# Mutations in a minibinder against a Lachnospiraceae redox protein

The target was a probable redox protein of the C_GCAxxG_C_C family from Lachnospiraceae: MDRREQAVVFKHNGYNCCQAVIKAYSDITGMNDELVRNLGSSFGGGMGCLEGTCGALVGAGIVAGCANTITPKTPANGKKLLSAFSQSCGDTICKNLKGIETGTILCSCDDCVRNAVDALEKEFFEK

The starting design was a 93-residue minibinder: GKEKLLKRAEELFKKFKKKAYEKKGLEYDPKLADNYYNPDIDEAFLIAYQRFKRLSEKKMAKFLEKLEEKFDKEIVGLTSDEMVAKFNKLMKQ

Backbone model:
């Protein structure tokens, strides 16, 4: 199954955007569901107030930190993910992505999840 | 004024969140609303409220009227992204 769509399915089944991205990679990271839910809990909805970084991007960063095949574990990994995500979505901040100030949505929540998974695949799991 | 419309929006959003939860077969207790979070429902209402606060008084009133008219027929069973799109459309009218 396509990990992008797998993550979107999780997002529609009780996981926030951060948890959904982390969950989609739990086979690689070995995280149980309790840990996935706890780690991602604060990052839904731009940290609950739309002011924070998109939860899907945060989840991608956590996956990169926890996947044994991604070495070394440095902020350079986060920079790659943020750059790819920003290019595909148009921004990294939840309120900007959802057009709170402008009225124009740059990226839907489902597409943010898809694009976070795409960033991980492109940067670290490319075939 | 805006304060009265904000209070009305809070009441309607609570009512409509409950309907959305029930449509998905979920229980929603308004007394515990702050303790529950379903991303497929609650994110849409969080986004809508922040957008609503930025509307003119005239548009606030118009949005709440249209929301009350249309929620049960057009919105209640949608995903979060679909609800956001519908809410934004109603706010532009």

The site combined charged groups, exposed backbone and two hydrophobic loop residues, target L50 and I100. Binder helix 3 lay across this pair and reached target K11 and E101. A binder loop carrying P39 and D40 met target H12 and G14 to N16, while helix 5 met target S108 to D110.

All structures and binding effects were computed rather than measured. Each mutant was compared with its parent, the best design up to that point.

## Q50D

Q50D seemed to diminish predicted affinity severely and was discarded. Q50, in helix 3, had rested against target L50 and I100, whereas the mutant could not be placed reliably. A charge beside these hydrophobic residues may have been costly in this particular parent.

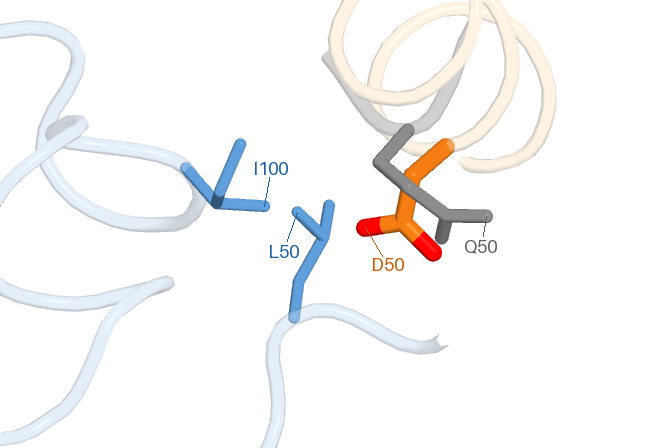
Q50D near target L50 and I100, with the old side chain gray, the new one orange and target residues blue. In every panel, a dashed line is a polar contact in that particular model; the text goes by what most predictions agree on, which may be fewer bonds.

## D81Y

D81Y pushed modelled binding sharply downward. In helix 5, D81 had fitted against target S108 to D110 and hydrogen-bonded to the backbone of C109 and D110. The mutant had no dependable pose, perhaps because a bulky ring cannot reproduce the bonds of a short carboxylate.

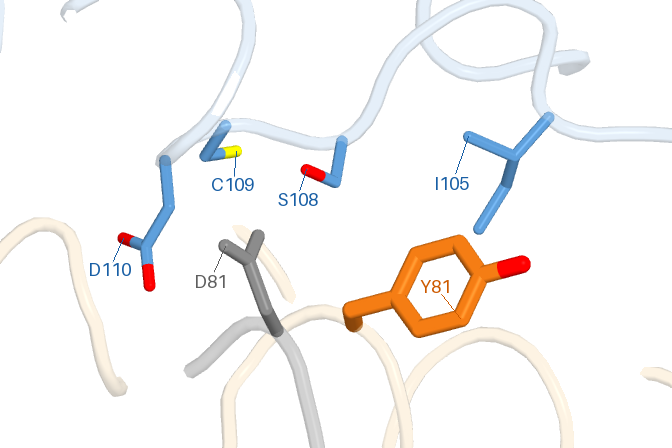
D81Y beside target I105, S108, C109 and D110.

## Y37F and D40N

Incorporating Y37F and D40N was predicted to leave affinity about the same, so the parent was retained. F37 lost the tyrosine's faint contacts with target N16, G44 and G45. In the same loop, N40 still touched target H12 and bonded to its backbone, suggesting that this position did not require a charge.

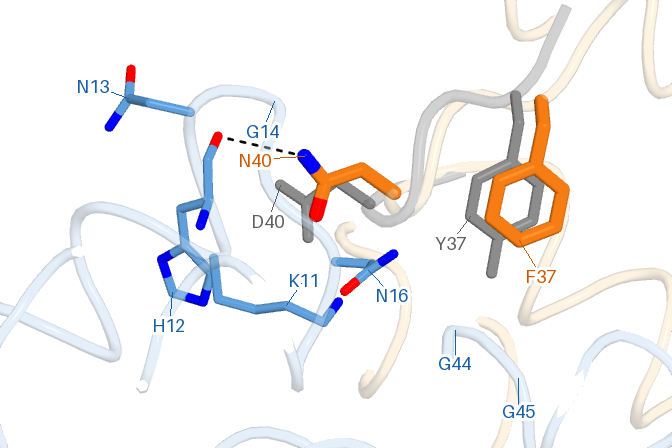
D40N and Y37F with target H12, N16, G44 and G45.

## P39L, E43D and D81E

Under P39L, E43D and D81E, computed affinity went down. The binder shifted, and L39 met target H12 instead of G14 to N16. D43 formed its salt bridge with target K98 instead of K11, and E81 lost the aspartate's backbone bonds. Preserving charge was apparently insufficient, although no single mutation could be blamed.

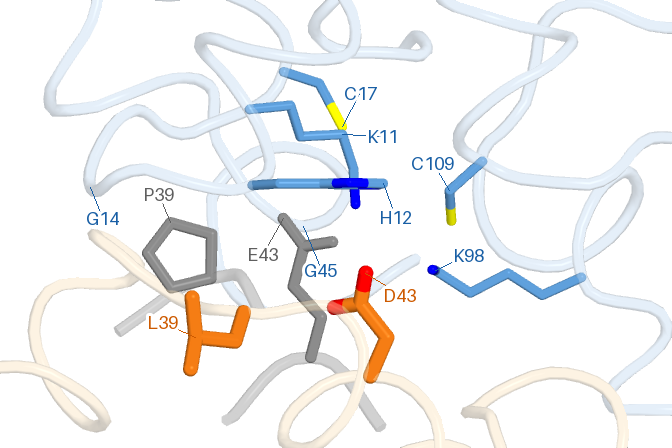
E43D and P39L among target K11, H12, G14 and K98.

## D40K and L46A

D40K with L46A appeared to weaken predicted affinity greatly, and no credible complex emerged. D40 had hydrogen-bonded to target H12, and L46, in helix 3, had covered target L50. Either a positive charge near target K11 or the loss of hydrophobic surface could have been responsible.

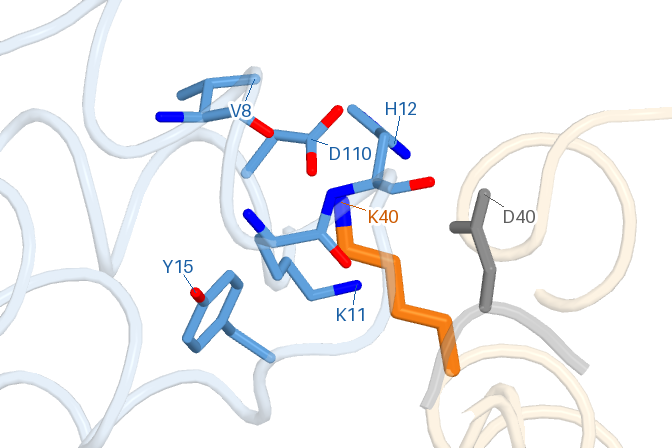
D40K laid onto the parent's pose, near target K11, H12 and Y15.

## L46F

L46F moved expected binding downward. The ring kept the leucine's contact with target L50 and added G48 and C49, but binder I47 lost its hold on L50. The larger side chain may have gained surface at its neighbour's expense.

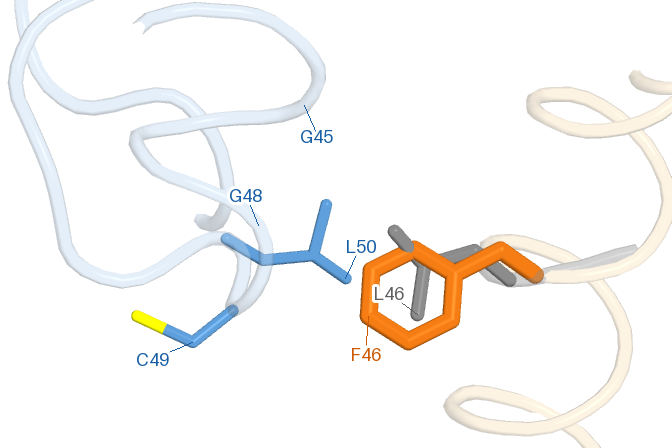
L46F against target G48, C49 and L50.

## D40P and E43K

Incorporating D40P and E43K was predicted to reduce affinity drastically, and the binder's placement became uncertain. Proline lacks the polar group with which D40 had bonded to target H12. Lysine at 43 reversed the charge that had paired with target K11, plausibly introducing repulsion.

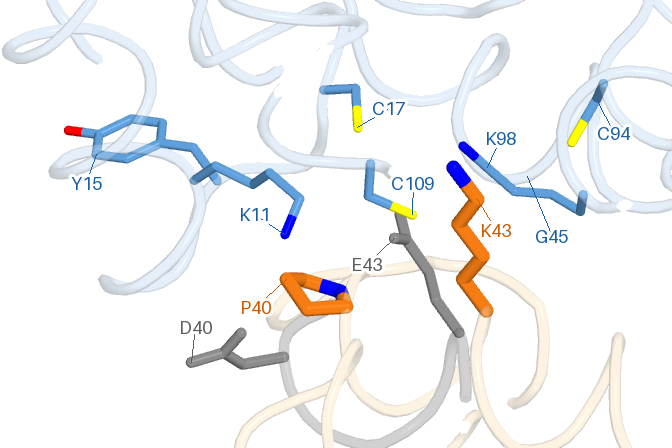
E43K and D40P near target K11, Y15, G45 and K98.

## Q50V, R51I and K92Q

Under Q50V, R51I and K92Q, modelled affinity fell. V50 retained target L50 but lost I100, while I51 still touched target I100 and Q92 still grazed target G103. Elsewhere, binder V84 gained contacts, but D81 lost its bond to the target D110 backbone. The individual effects could not be separated.

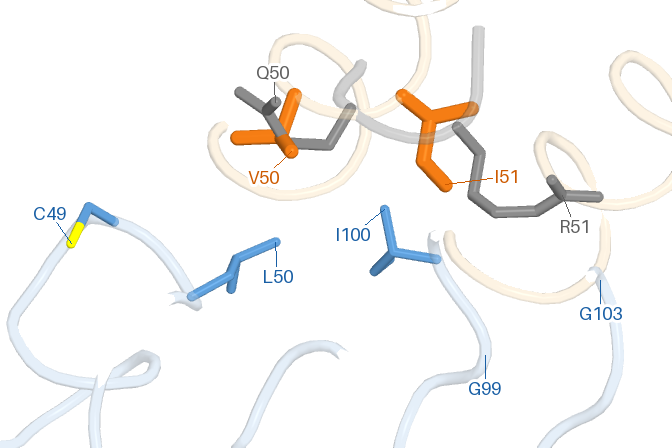
Q50V and R51I facing target L50, I100 and G103.

## R54Y

R54Y seemed to enhance predicted affinity and was carried forward. In helix 3, R54 had lain against target I100 and E101, forming a salt bridge with the latter. Tyrosine kept both contacts without the bridge, so a broad aromatic face probably suited this loop better than a flexible, charged chain.

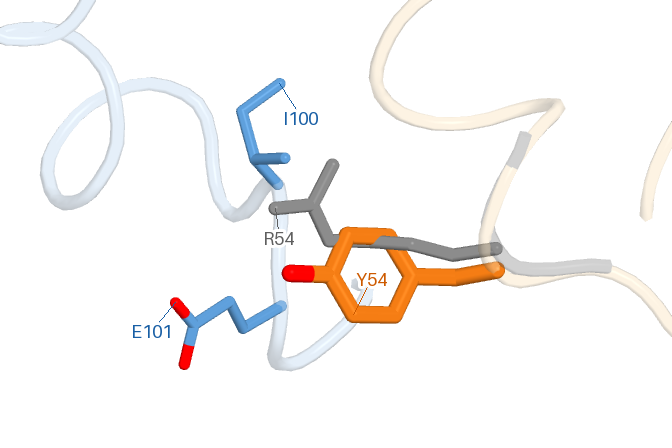
R54Y beside target I100 and E101.

## D40H and T79R

D40H with T79R drove computed binding steeply downward. In its loop, R79 added a hydrogen bond to target H12, which threonine had simply touched. H40, however, lost the aspartate's bond to that histidine, and binder Y37 lost contact with target N16, G44 and G45. The new bond evidently did not compensate.

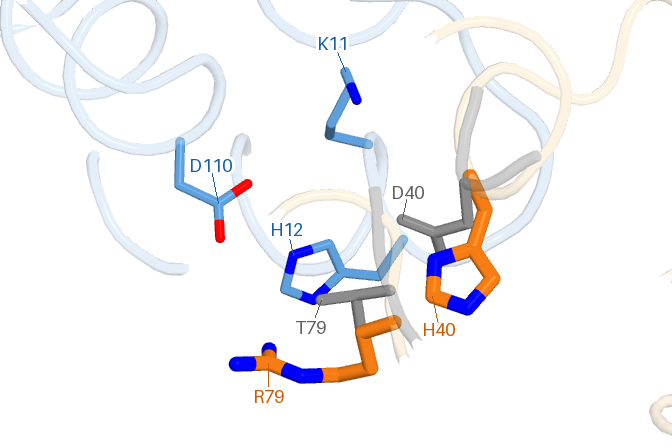
D40H and T79R around target K11, H12 and D110.

## Q50D and N88Y

Incorporating Q50D and N88Y was predicted to boost affinity, and both entered the parent. D50 kept the glutamine's contacts with target L50 and I100. In helix 5, N88 had only brushed target I105, whereas Y88 lay against G103 and I105 and hydrogen-bonded to the target K98 backbone. Binder R51 also gained bonds to the backbone of target I100 and E101.

Q50D alone had fared very poorly in the starting design. Y54, Y88 or both may have made it tolerable, but N88Y was never tested separately.

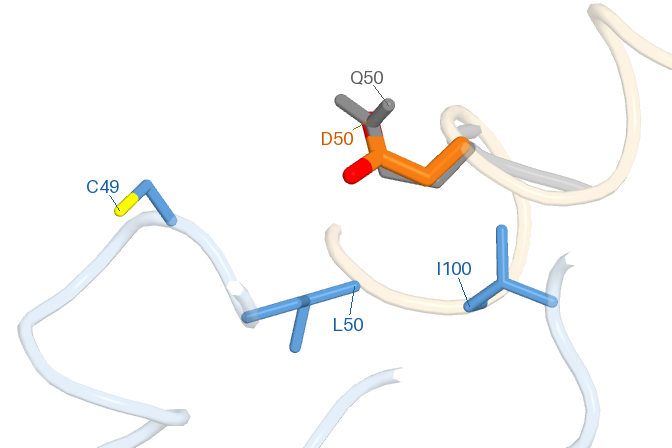
Q50D next to target C49, L50 and I100.

## E11K, N38Q and A85E

Under E11K, N38Q and A85E, expected affinity went up, and all three were kept. Binder positions 11 (helix 1) and 85 (helix 5) made no stable target contact before or after, and loop residue Q38 merely approached target G14. Binder E43 and K92 gained bonds to the backbone of target G45 and G103, respectively, while Y37 lost its contacts. The mutated residues' own contacts did not explain the gain.

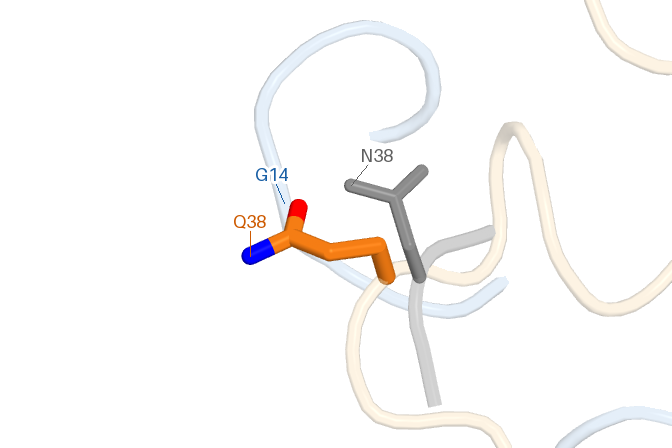
N38Q near target G14.

## D40E, V84A and K92R

D40E, V84A and K92R together seemed to diminish modelled affinity greatly. In this parent, D40 formed a salt bridge with target K11 and rested on H12, but E40 scarcely engaged either. In helix 5, A84 still skimmed target I105 and R92 kept the bond to target G103. The extra length at 40 was therefore the likeliest cause, though it was not isolated.

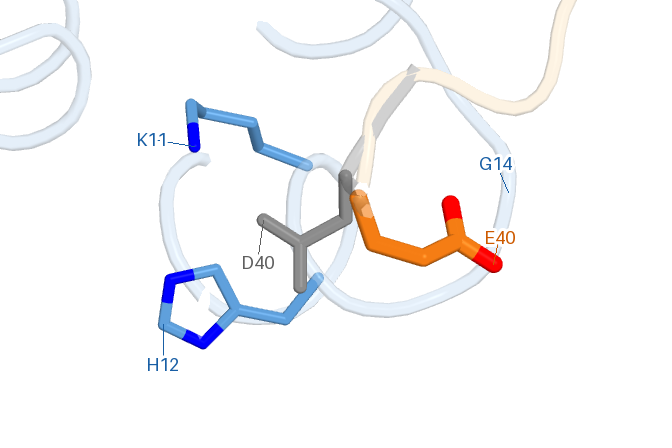
D40E with target K11, H12 and G14.

## D40Y and S80W

D40Y with S80W pushed predicted binding far downward. S80, in helix 5, had hardly reached target K11, and tryptophan made new contacts with target K98 and C109. Y40, however, gave up both the salt bridge to target K11 and the contact with H12, losses that may have outweighed the added surface.

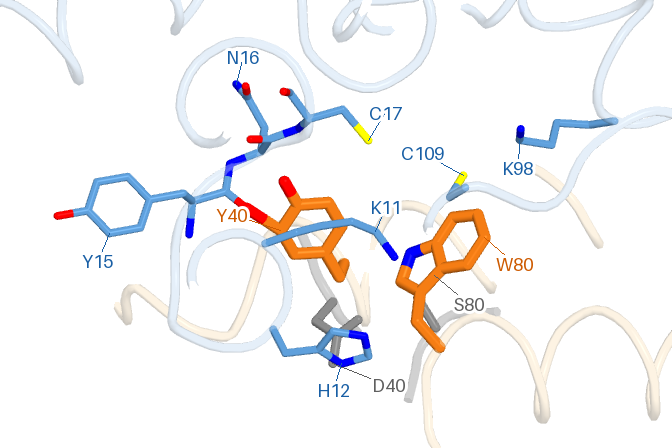
D40Y and S80W among target K11, H12, K98 and C109.

## D81L

Incorporating D81L was expected to reduce affinity severely. Leucine still touched target S108 and D110 and removed a negative charge close to the latter, but it could not bond to the backbone of C109 and D110. As with D81Y, this suggested that the aspartate's hydrogen bonds outweighed any repulsion.

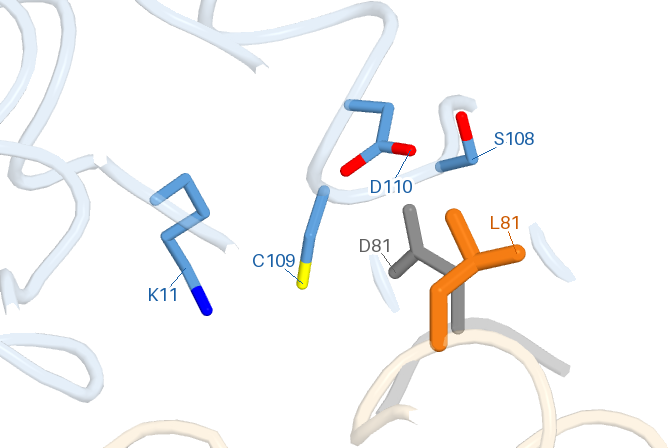
D81L against target S108, C109 and D110.

## P39A and D50Y

Under P39A and D50Y, computed affinity held roughly steady, and the parent was retained. A39 kept target N16 but lost G14 and Y15, while Y50 added target C49 to the contacts with L50 and I100. The two effects may have cancelled, or both may have been small.

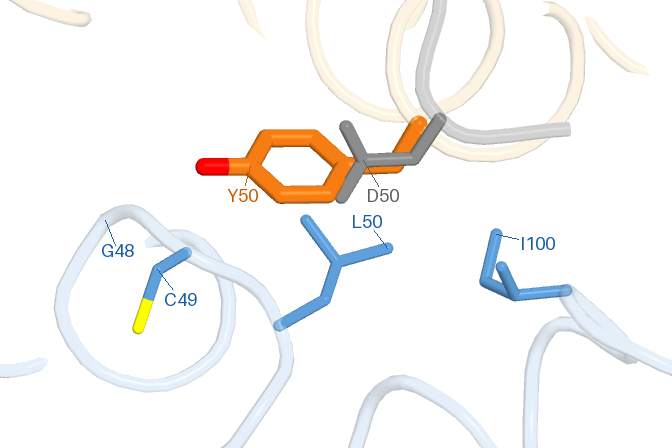
D50Y beside target G48, C49, L50 and I100.

## The final design

The best design carried E11K, N38Q, Q50D, R54Y, A85E and N88Y. Its interface was modelled with confidence, and it was predicted to bind far better than the starting design.

Its sequence was: GKEKLLKRAEKLFKKFKKKAYEKKGLEYDPKLADNYYQPDIDEAFLIAYDRFKYLSEKKMAKFLEKLEEKFDKEIVGLTSDEMVEKFYKLMKQ

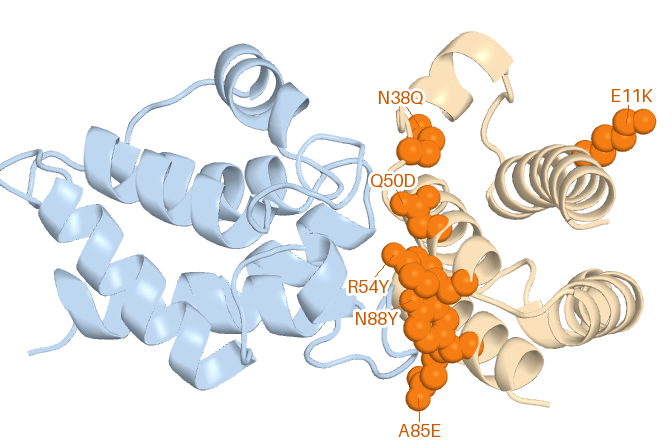
The final complex, with the target pale blue, the binder pale orange and side chains that differ from the start as orange spheres.

## What this target wants from a binder

The predictions favored short polar side chains at two binder positions. At 81, aspartate bonded to the backbone of target C109 and D110, and both tyrosine and leucine were strongly disfavored. At 40, aspartate engaged target K11 and H12, and only the similarly sized asparagine was tolerated. Every other replacement there accompanied a large predicted loss, although always alongside other mutations.

Along helix 3, the favored arrangement kept E43 near target K11 and G45, with the aliphatic L46 and I47 on target L50. Tyrosines at binder 54 and 88 covered the target stretch from K98 to I105, supported by bonds from R51 and K92 to its backbone. Binder position 50 accepted glutamine, aspartate or tyrosine, depending on the accompanying residues.

The predictions argued against phenylalanine at 46 and, less directly, against shortening E43 or reversing its charge. Above all, they disfavored giving up the polar contacts at 40 and 81 for bulkier or more hydrophobic side chains.